Side-chain replacements in a minibinder against SigS

The target is SigS, an RNA polymerase sigma factor from Bacillota, possibly represented here by one domain. Its site is a largely helical surface of mixed nonpolar and charged residues, and the binder has 79 residues. All structures and binding effects described here are computed, not measured.

Target sequence: MKTEKINSIIKKAKAGDEVSMEYLLKEYSSLVRKKATGLFLMGADKDDLLQEGMIGLFKAILNYDETKEASFDTFAALCINRQMFSAIKGANRKKHKLINEYISIYTEDKEDIPLAIPDEKYNPEVIVTETEALHNLENMIRNKLSSMESKVLDMLIEGHSVAYMSKKTGKNAKSVDNAIQRIKSKVRNILKEEH

Starting binder, the first lead: MSEDELSDEEYIKLLKKIGIALKAYKEKKAGNPNPIVDGKTYEEALAEFDDDEKALFFGIARNADFALEFIEESLKLAQ

This is the structural model for those sequences.
Amino acid sequence: MKTEKINSIIKKAKAGDEVSMEYLLKEYSSLVRKKATGLFLMGADKDDLLQEGMIGLFKAILNYDETKEASFDTFAALCINRQMFSAIKGANRKKHKLINEYISIYTEDKEDIPLAIPDEKYNPEVIVTETEALHNLENMIRNKLSSMESKVLDMLIEGHSVAYMSKKTGKNAKSVDNAIQRIKSKVRNILKEEH
Amino acid sequence: MSEDELSDEEYIKLLKKIGIALKAYKEKKAGNPNPIVDGKTYEEALAEFDDDEKALFFGIARNADFALEFIEESLKLAQ
Repeated sequence: MKTEKINSIIKKAKAGDEVSMEYLLKEYSSLVRKKATGLFLMGADKDDLLQEGMIGLFKAILNYDETKEASFDTFAALCINRQMFSAIKGANRKKHKLINEYISIYTEDKEDIPLAIPDEKYNPEVIVTETEALHNLENMIRNKLSSMESKVLDMLIEGHSVAYMSKKTGKNAKSVDNAIQRIKSKVRNILKEEH
Repeated sequence: MSEDELSDEEYIKLLKKIGIALKAYKEKKAGNPNPIVDGKTYEEALAEFDDDEKALFFGIARNADFALEFIEESLKLAQ
């Protein structure tokens, strides 16, 4: 019954009915946000991933074939995940240095990859709890950063150059570099110590 | 159109490669200096990655348990 209702709405959306399309996009937006938030905690840009996840959902709606696919929920989840992973892979070509820099900060040893937060506090078996964990982590980081440091962190995560950051903040390159070093130190302390 | 879009086959291959590397990384962090997962050492698993794939892996390995659950869910959905 519920599957038949969704399939009917999907058929209308594929035929160009805007009300049906809007309904599906709203109905499944929480699924997209949950997946995007999880990937943000793993190091991906949250804003870019939400947008990419919605594109994946839109593609799933347009391409769903009930005669070939399992449920729409399963097919949509696949399309959302695939779309976001493709976007992360492409975006990381330009952010490779930044991600390696974060890994270097978090590993006190030459070859270790840092653990972002203690796993026992945020059990990965509970995805709703993972959403709260992402929010808590973001708050802990932002609470330790100045307003300028928070802006610099945003630009650092998005892969912008020091020259771009200097222009946006009105600070010279040395001041931006010093802010980056302070950010790295504060983030390392949060991730290493928490509790 | 996006030039970075993964085919179904490329996506599954990437998920499997990342899963192996994540498992090997977890064993290394748990105290096994020379983990072997699916016939590969950690170093062998990483050697199969191009630069983009390494960047992706290092970005998600910070939360290896959560990343593995996401990879395994994604593989289940794709197969």

The first variant is L56V+G59L. Binder Leu56 rests on target Phe85, while Gly59 grazes target Met42 and Gly43. Computed binding goes down, and the starting design stays. The variant cannot be placed reliably; valine may reach too little, or leucine may crowd the space beside Met42.

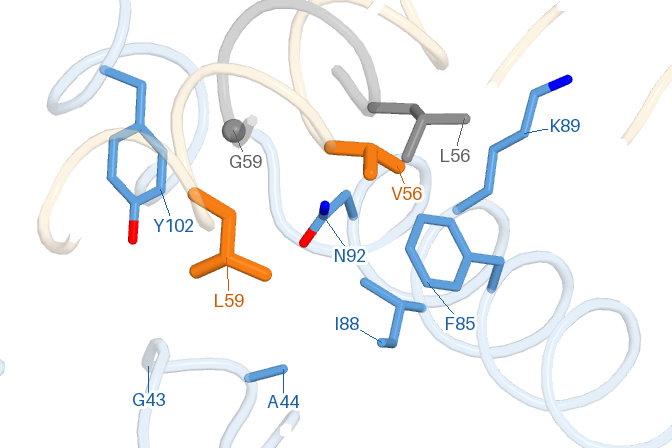
L56V+G59L near target Gly43, Phe85 and Ile88, with old side chains gray, new ones orange and target residues blue. In every panel, a dashed line is a polar contact in that particular model; the description keeps to bonds found in a majority of the models.

In Y11F+E44D+I60A, binder Tyr11 lies against target Leu78, Arg82 and Phe85, Ile60 meets target Met42, and Glu44 has no stable contact. Predicted affinity is much higher, making this the current lead. The binder shifts: Phe11 keeps those partners and adds target Asn81, while Ala60 only brushes Met42. Binder Leu6, Asn63 and Glu73 gain contacts, though Asp52 loses its salt bridge to target Arg93. A ring without the hydroxyl may sit better on this partly nonpolar patch, but no replacement is isolated.

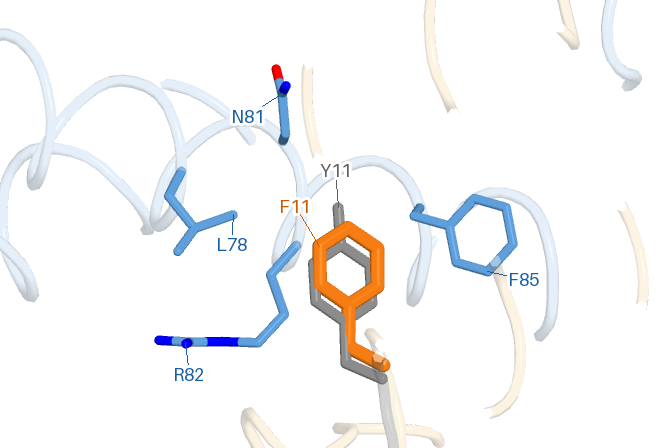
Y11F overlaid beside target Leu78, Asn81, Arg82 and Phe85.

E5A+L15M+L56K alters binder Glu5, salt-bridged to target Lys59, and two leucines on target Phe85, of which Leu56 also meets target Lys89. The variant comes out far behind in the prediction, with no dependable placement. Likely costs are the missing salt bridge and a positive charge introduced beside Lys89.

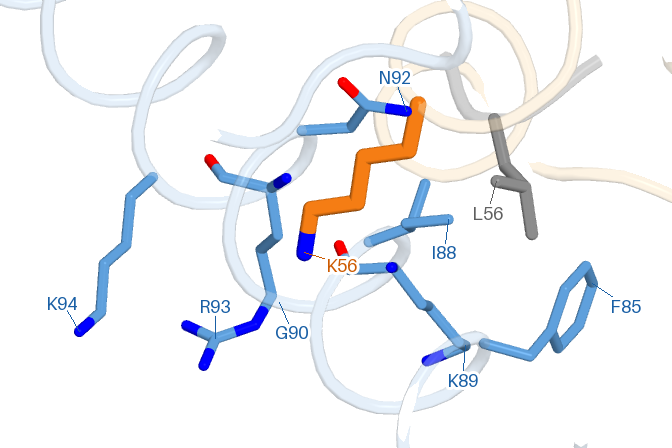
L56K overlaid near target Phe85, Ile88 and Lys89.

Next is L6Y+D52Q+F58V. Binder Leu6 touches target Phe85 and Lys89, with a backbone hydrogen bond to Ser86; Asp52 lies against target Arg93, and Phe58 against target Ile117 and Ile127. Computed binding goes down sharply, and the arrangement is uncertain. Tyrosine may be too bulky, or valine too small to span the isoleucines.

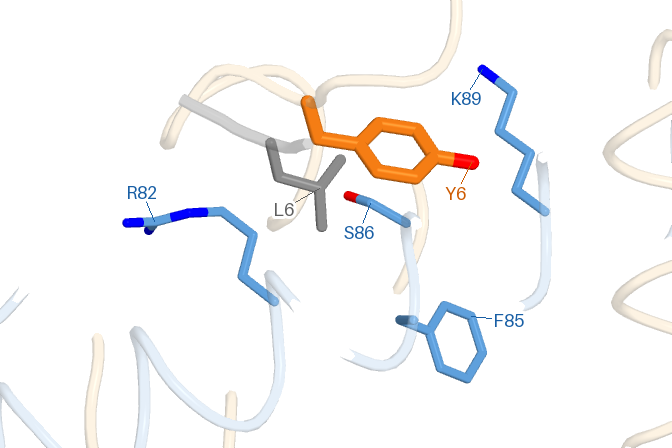
L6Y with target Arg82, Phe85, Ser86 and Lys89.

F58V+S74V again takes the binder's ring off those isoleucines, and replaces Ser74, which hydrogen-bonds to target Asn81. This is expected to be a much weaker binder. Its contacts are unresolved, but valine offers neither a broad ring nor a hydroxyl, and either loss could matter.

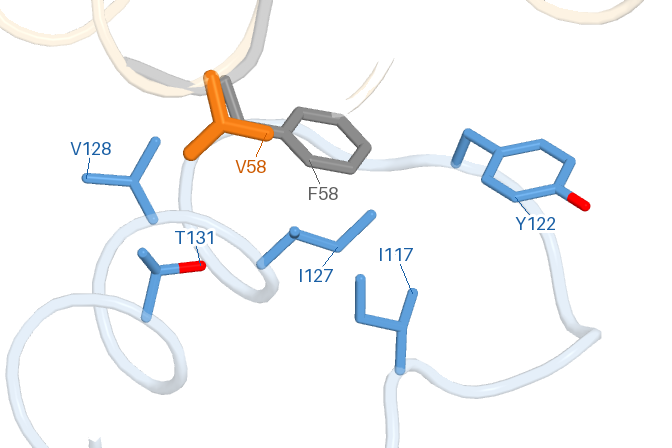
F58V overlaid near target Ile117, Tyr122 and Ile127.

In K28I+A55S+S74A, binder Lys28 has no lasting contact, Ala55 sits against target His96, and Ser74 bonds to Asn81. Predicted affinity is lower. The binder moves, Ser55 leaves His96, and Ala74 scarcely reaches Asn81. New salt bridges from binder Asp50 and Glu53 to target Lys89 apparently fail to offset the losses, which include binder Asp4's bridge to target Arg93.

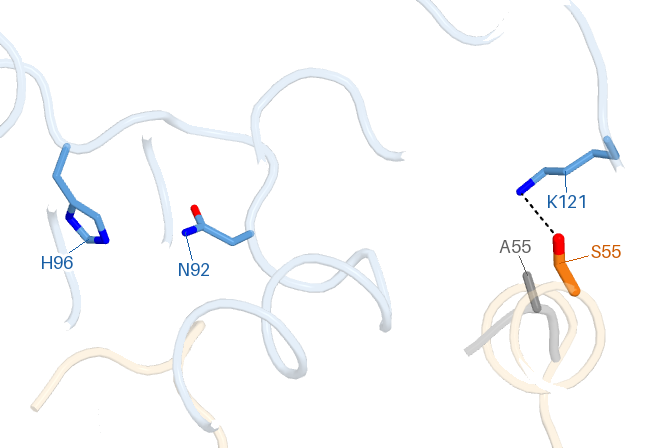
A55S with target Asn92, His96 and Lys121.

L14Y+L46W enlarges binder Leu14, on target Phe85 and Lys89, and Leu46, on target Tyr122. Computed binding is about the same, so the current lead stands. Tyr14 keeps both partners, while Trp46 meets target Glu120 and Ile127 instead. Both positions seem to have room for a ring, without net benefit.

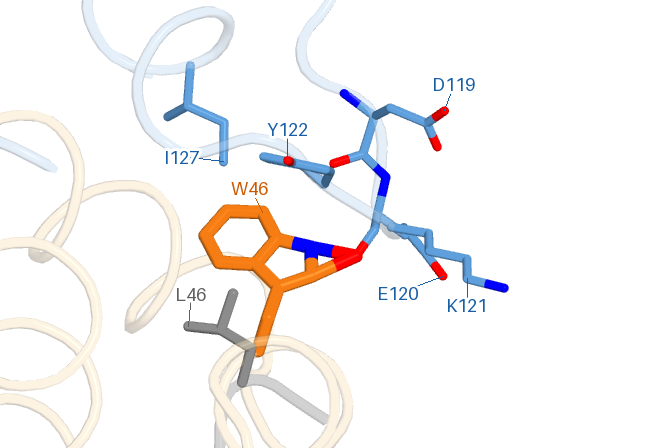
L46W with target Glu120, Tyr122 and Ile127.

S7E+F11Q+N63I changes binder Ser7, lightly touching target Arg82; Phe11, set among target Leu78, Asn81, Arg82 and Phe85; and Asn63, against target Leu41. Predicted affinity is far lower, and no reliable complex emerges. Exchanging a well-surrounded ring for a polar amide is a plausible cause, though the other replacements may contribute.

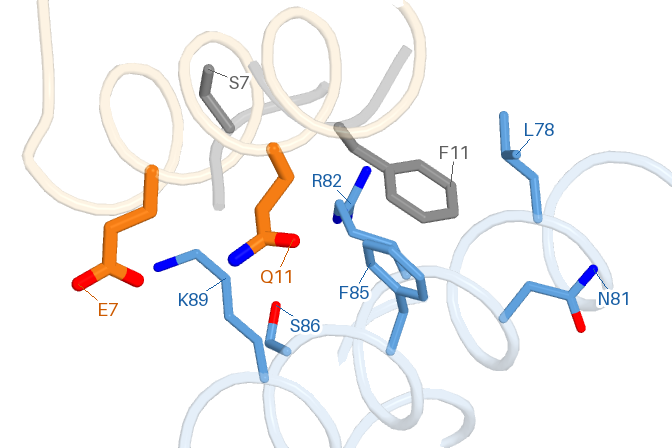
S7E+F11Q overlaid near target Leu78, Arg82 and Phe85.

F58W+F70N+S74N revisits binder Phe58 on the target isoleucines and Ser74 on Asn81, adding Phe70, which covers target Leu39, Asn81 and Phe85. Computed binding goes down steeply, leaving the placement in doubt. Asparagine at 70 probably sacrifices nonpolar packing, and the larger side chains at 58 and 74 may fit poorly.

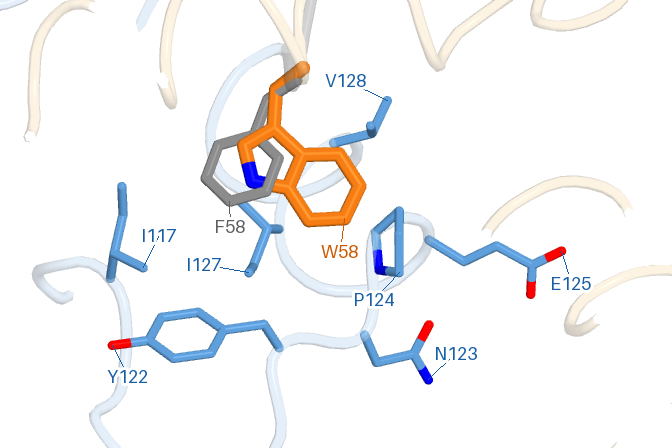
F58W overlaid near target Ile117, Pro124 and Ile127.

In A60I+R62F, binder Ala60 skims target Met42, while Arg62 lies against target Val128 and forms a salt bridge with Glu132. The variant comes out ahead in the prediction and becomes the current lead. The restored Ile60 presses against Met42, and Phe62 keeps Val128 without the bridge. Binder Asp4 gains a bridge to target Lys89, while Leu6 leaves target Phe85 and Glu73 loses its bond to target Asn81. Better nonpolar coverage may outweigh these losses, though each replacement's share is unknown.

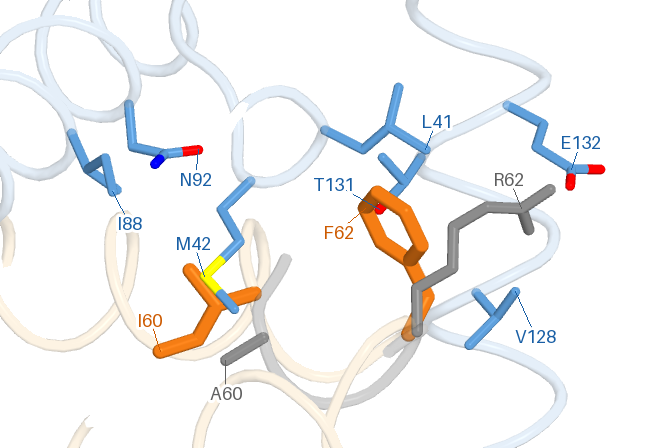
A60I+R62F with target Met42, Val128 and Glu132.

A55S+S74V replaces the binder residues facing target His96 and Asn81. Predicted affinity is much lower. Both partners remain in contact, but Val74 cannot make the side-chain hydrogen bond; binder Phe11 also loses target Leu78, and Asp4 its bridge to Lys89. Every variant lacking Ser74 falls behind, suggesting that its small size and hydroxyl matter, although it is never replaced alone.

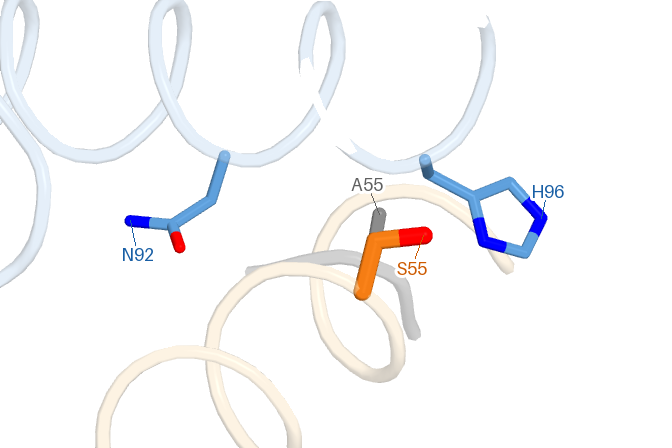
A55S beside target Asn92 and His96.

I12V+K16I+K28L involves binder Ile12 and Lys16, neither in steady contact, and Lys28, now against target Pro124. The result is expected to be a far weaker binder and has no trustworthy placement. The old contacts do not explain so large a drop.

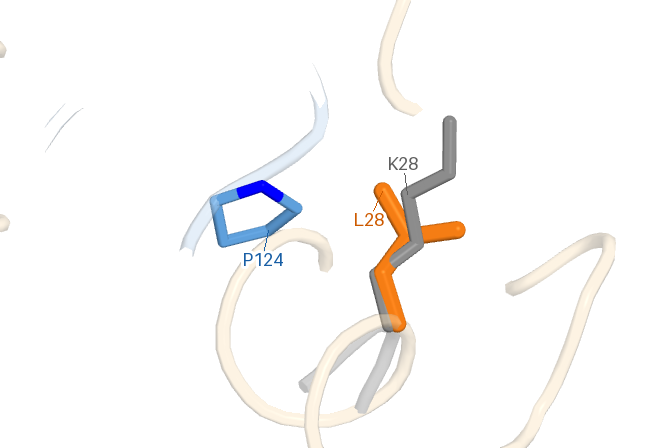
K28L overlaid beside target Pro124.

K16I+I18M+K28L makes the same two lysine replacements and changes binder Ile18, which has no stable target partner. Predicted affinity is essentially unchanged, and the current lead is kept. Leu28 still meets Pro124, while binder Phe62 trades target Val128 for His135. Losing these lysines therefore seems insufficient by itself to explain the preceding result.

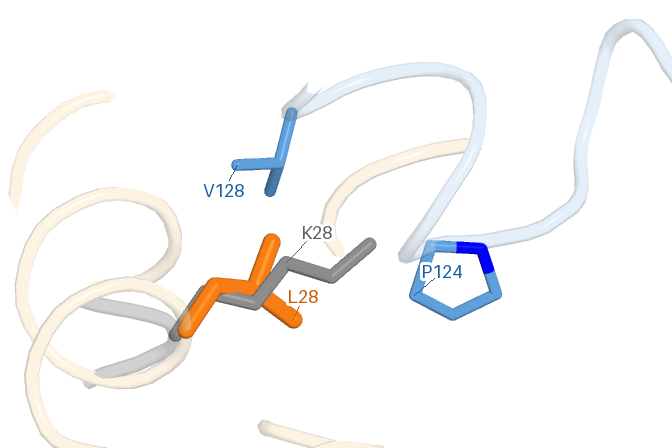
K28L overlaid near target Pro124 and Val128.

K13E+I18M reverses the charge of binder Lys13 and again replaces Ile18; neither engages the target consistently. Computed binding holds about level, and the variant is set aside. The new side chains also lack steady contacts, which probably explains the tolerance.

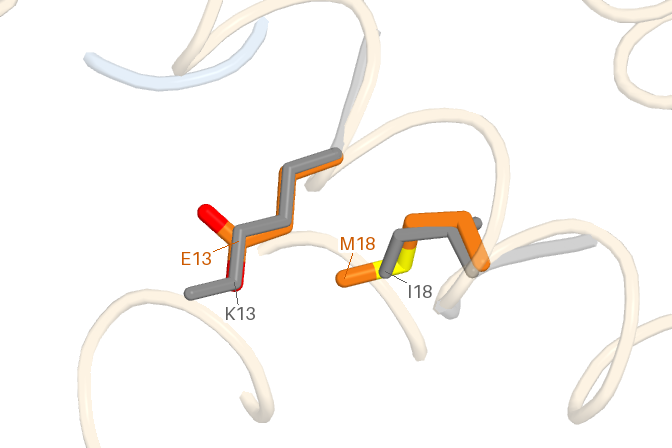
K13E+I18M overlaid, with no target residue near enough to draw.

I12V+I18M changes two binder isoleucines that lack stable target contacts. It roughly ties with the current lead in the prediction and is not adopted. The binder shifts, but neither new residue engages the target. Each replacement in I12V+K16I+K28L is thus tolerated in another setting, so that drop may reflect the combination or uncertainty in the prediction.

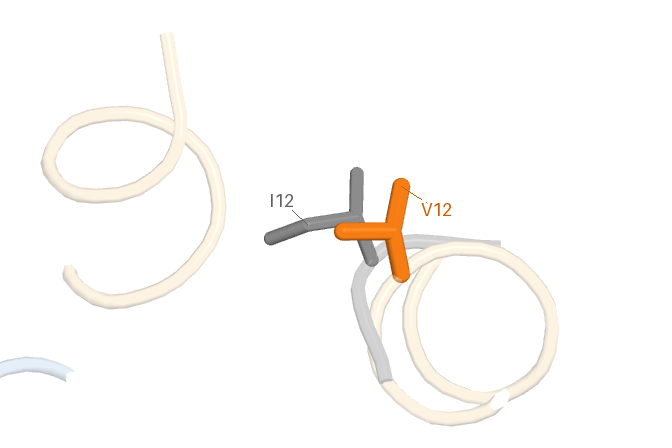
I12V, with no target residue close enough to show.

The best design overall is the lead produced by A60I+R62F. Because position 60 returns to isoleucine, it differs from the start by Y11F+E44D+R62F. Its predicted affinity is much higher than the start's, and its interface is modelled with confidence.

Final binder: MSEDELSDEEFIKLLKKIGIALKAYKEKKAGNPNPIVDGKTYEDALAEFDDDEKALFFGIAFNADFALEFIEESLKLAQ

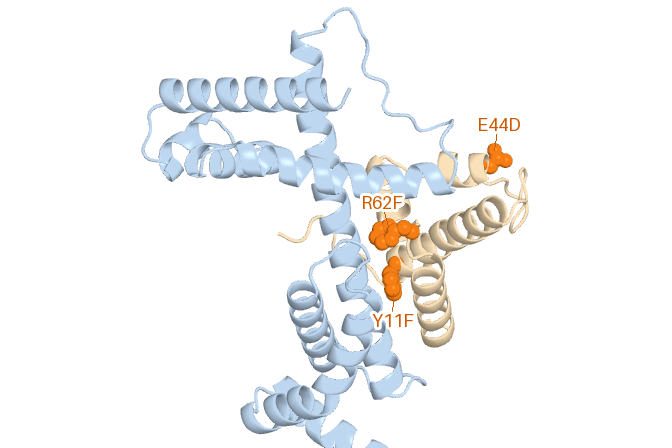
The final complex, with the target pale blue, the binder pale orange and side chains that differ from the start as orange spheres.

The predictions favor a nonpolar cluster around target Phe85, built from binder Phe11, Phe70 and leucines 14, 15 and 56, with tyrosine also tolerated at 14. Further nonpolar contacts extend it: binder Ile60 and Ala67 on target Met42, Leu77 on target Leu78, and Phe58 and Phe62 on target Ile127 and Val128. Small residues appear to suit binder positions 55, with alanine against target His96, and 74, with serine bonded to target Asn81. Acidic binder residues pair with the surrounding positive charges: Asp4 with target Lys89 and Arg93, Glu5 with Lys59, Asp8 with Arg82, and Glu73 with Lys35. Although the evidence comes from grouped replacements, the predictions argue against polar or charged substitutes for binder Phe11, Leu56 and Phe70, against shrinking Leu56 or Phe58, and against giving up Ser74.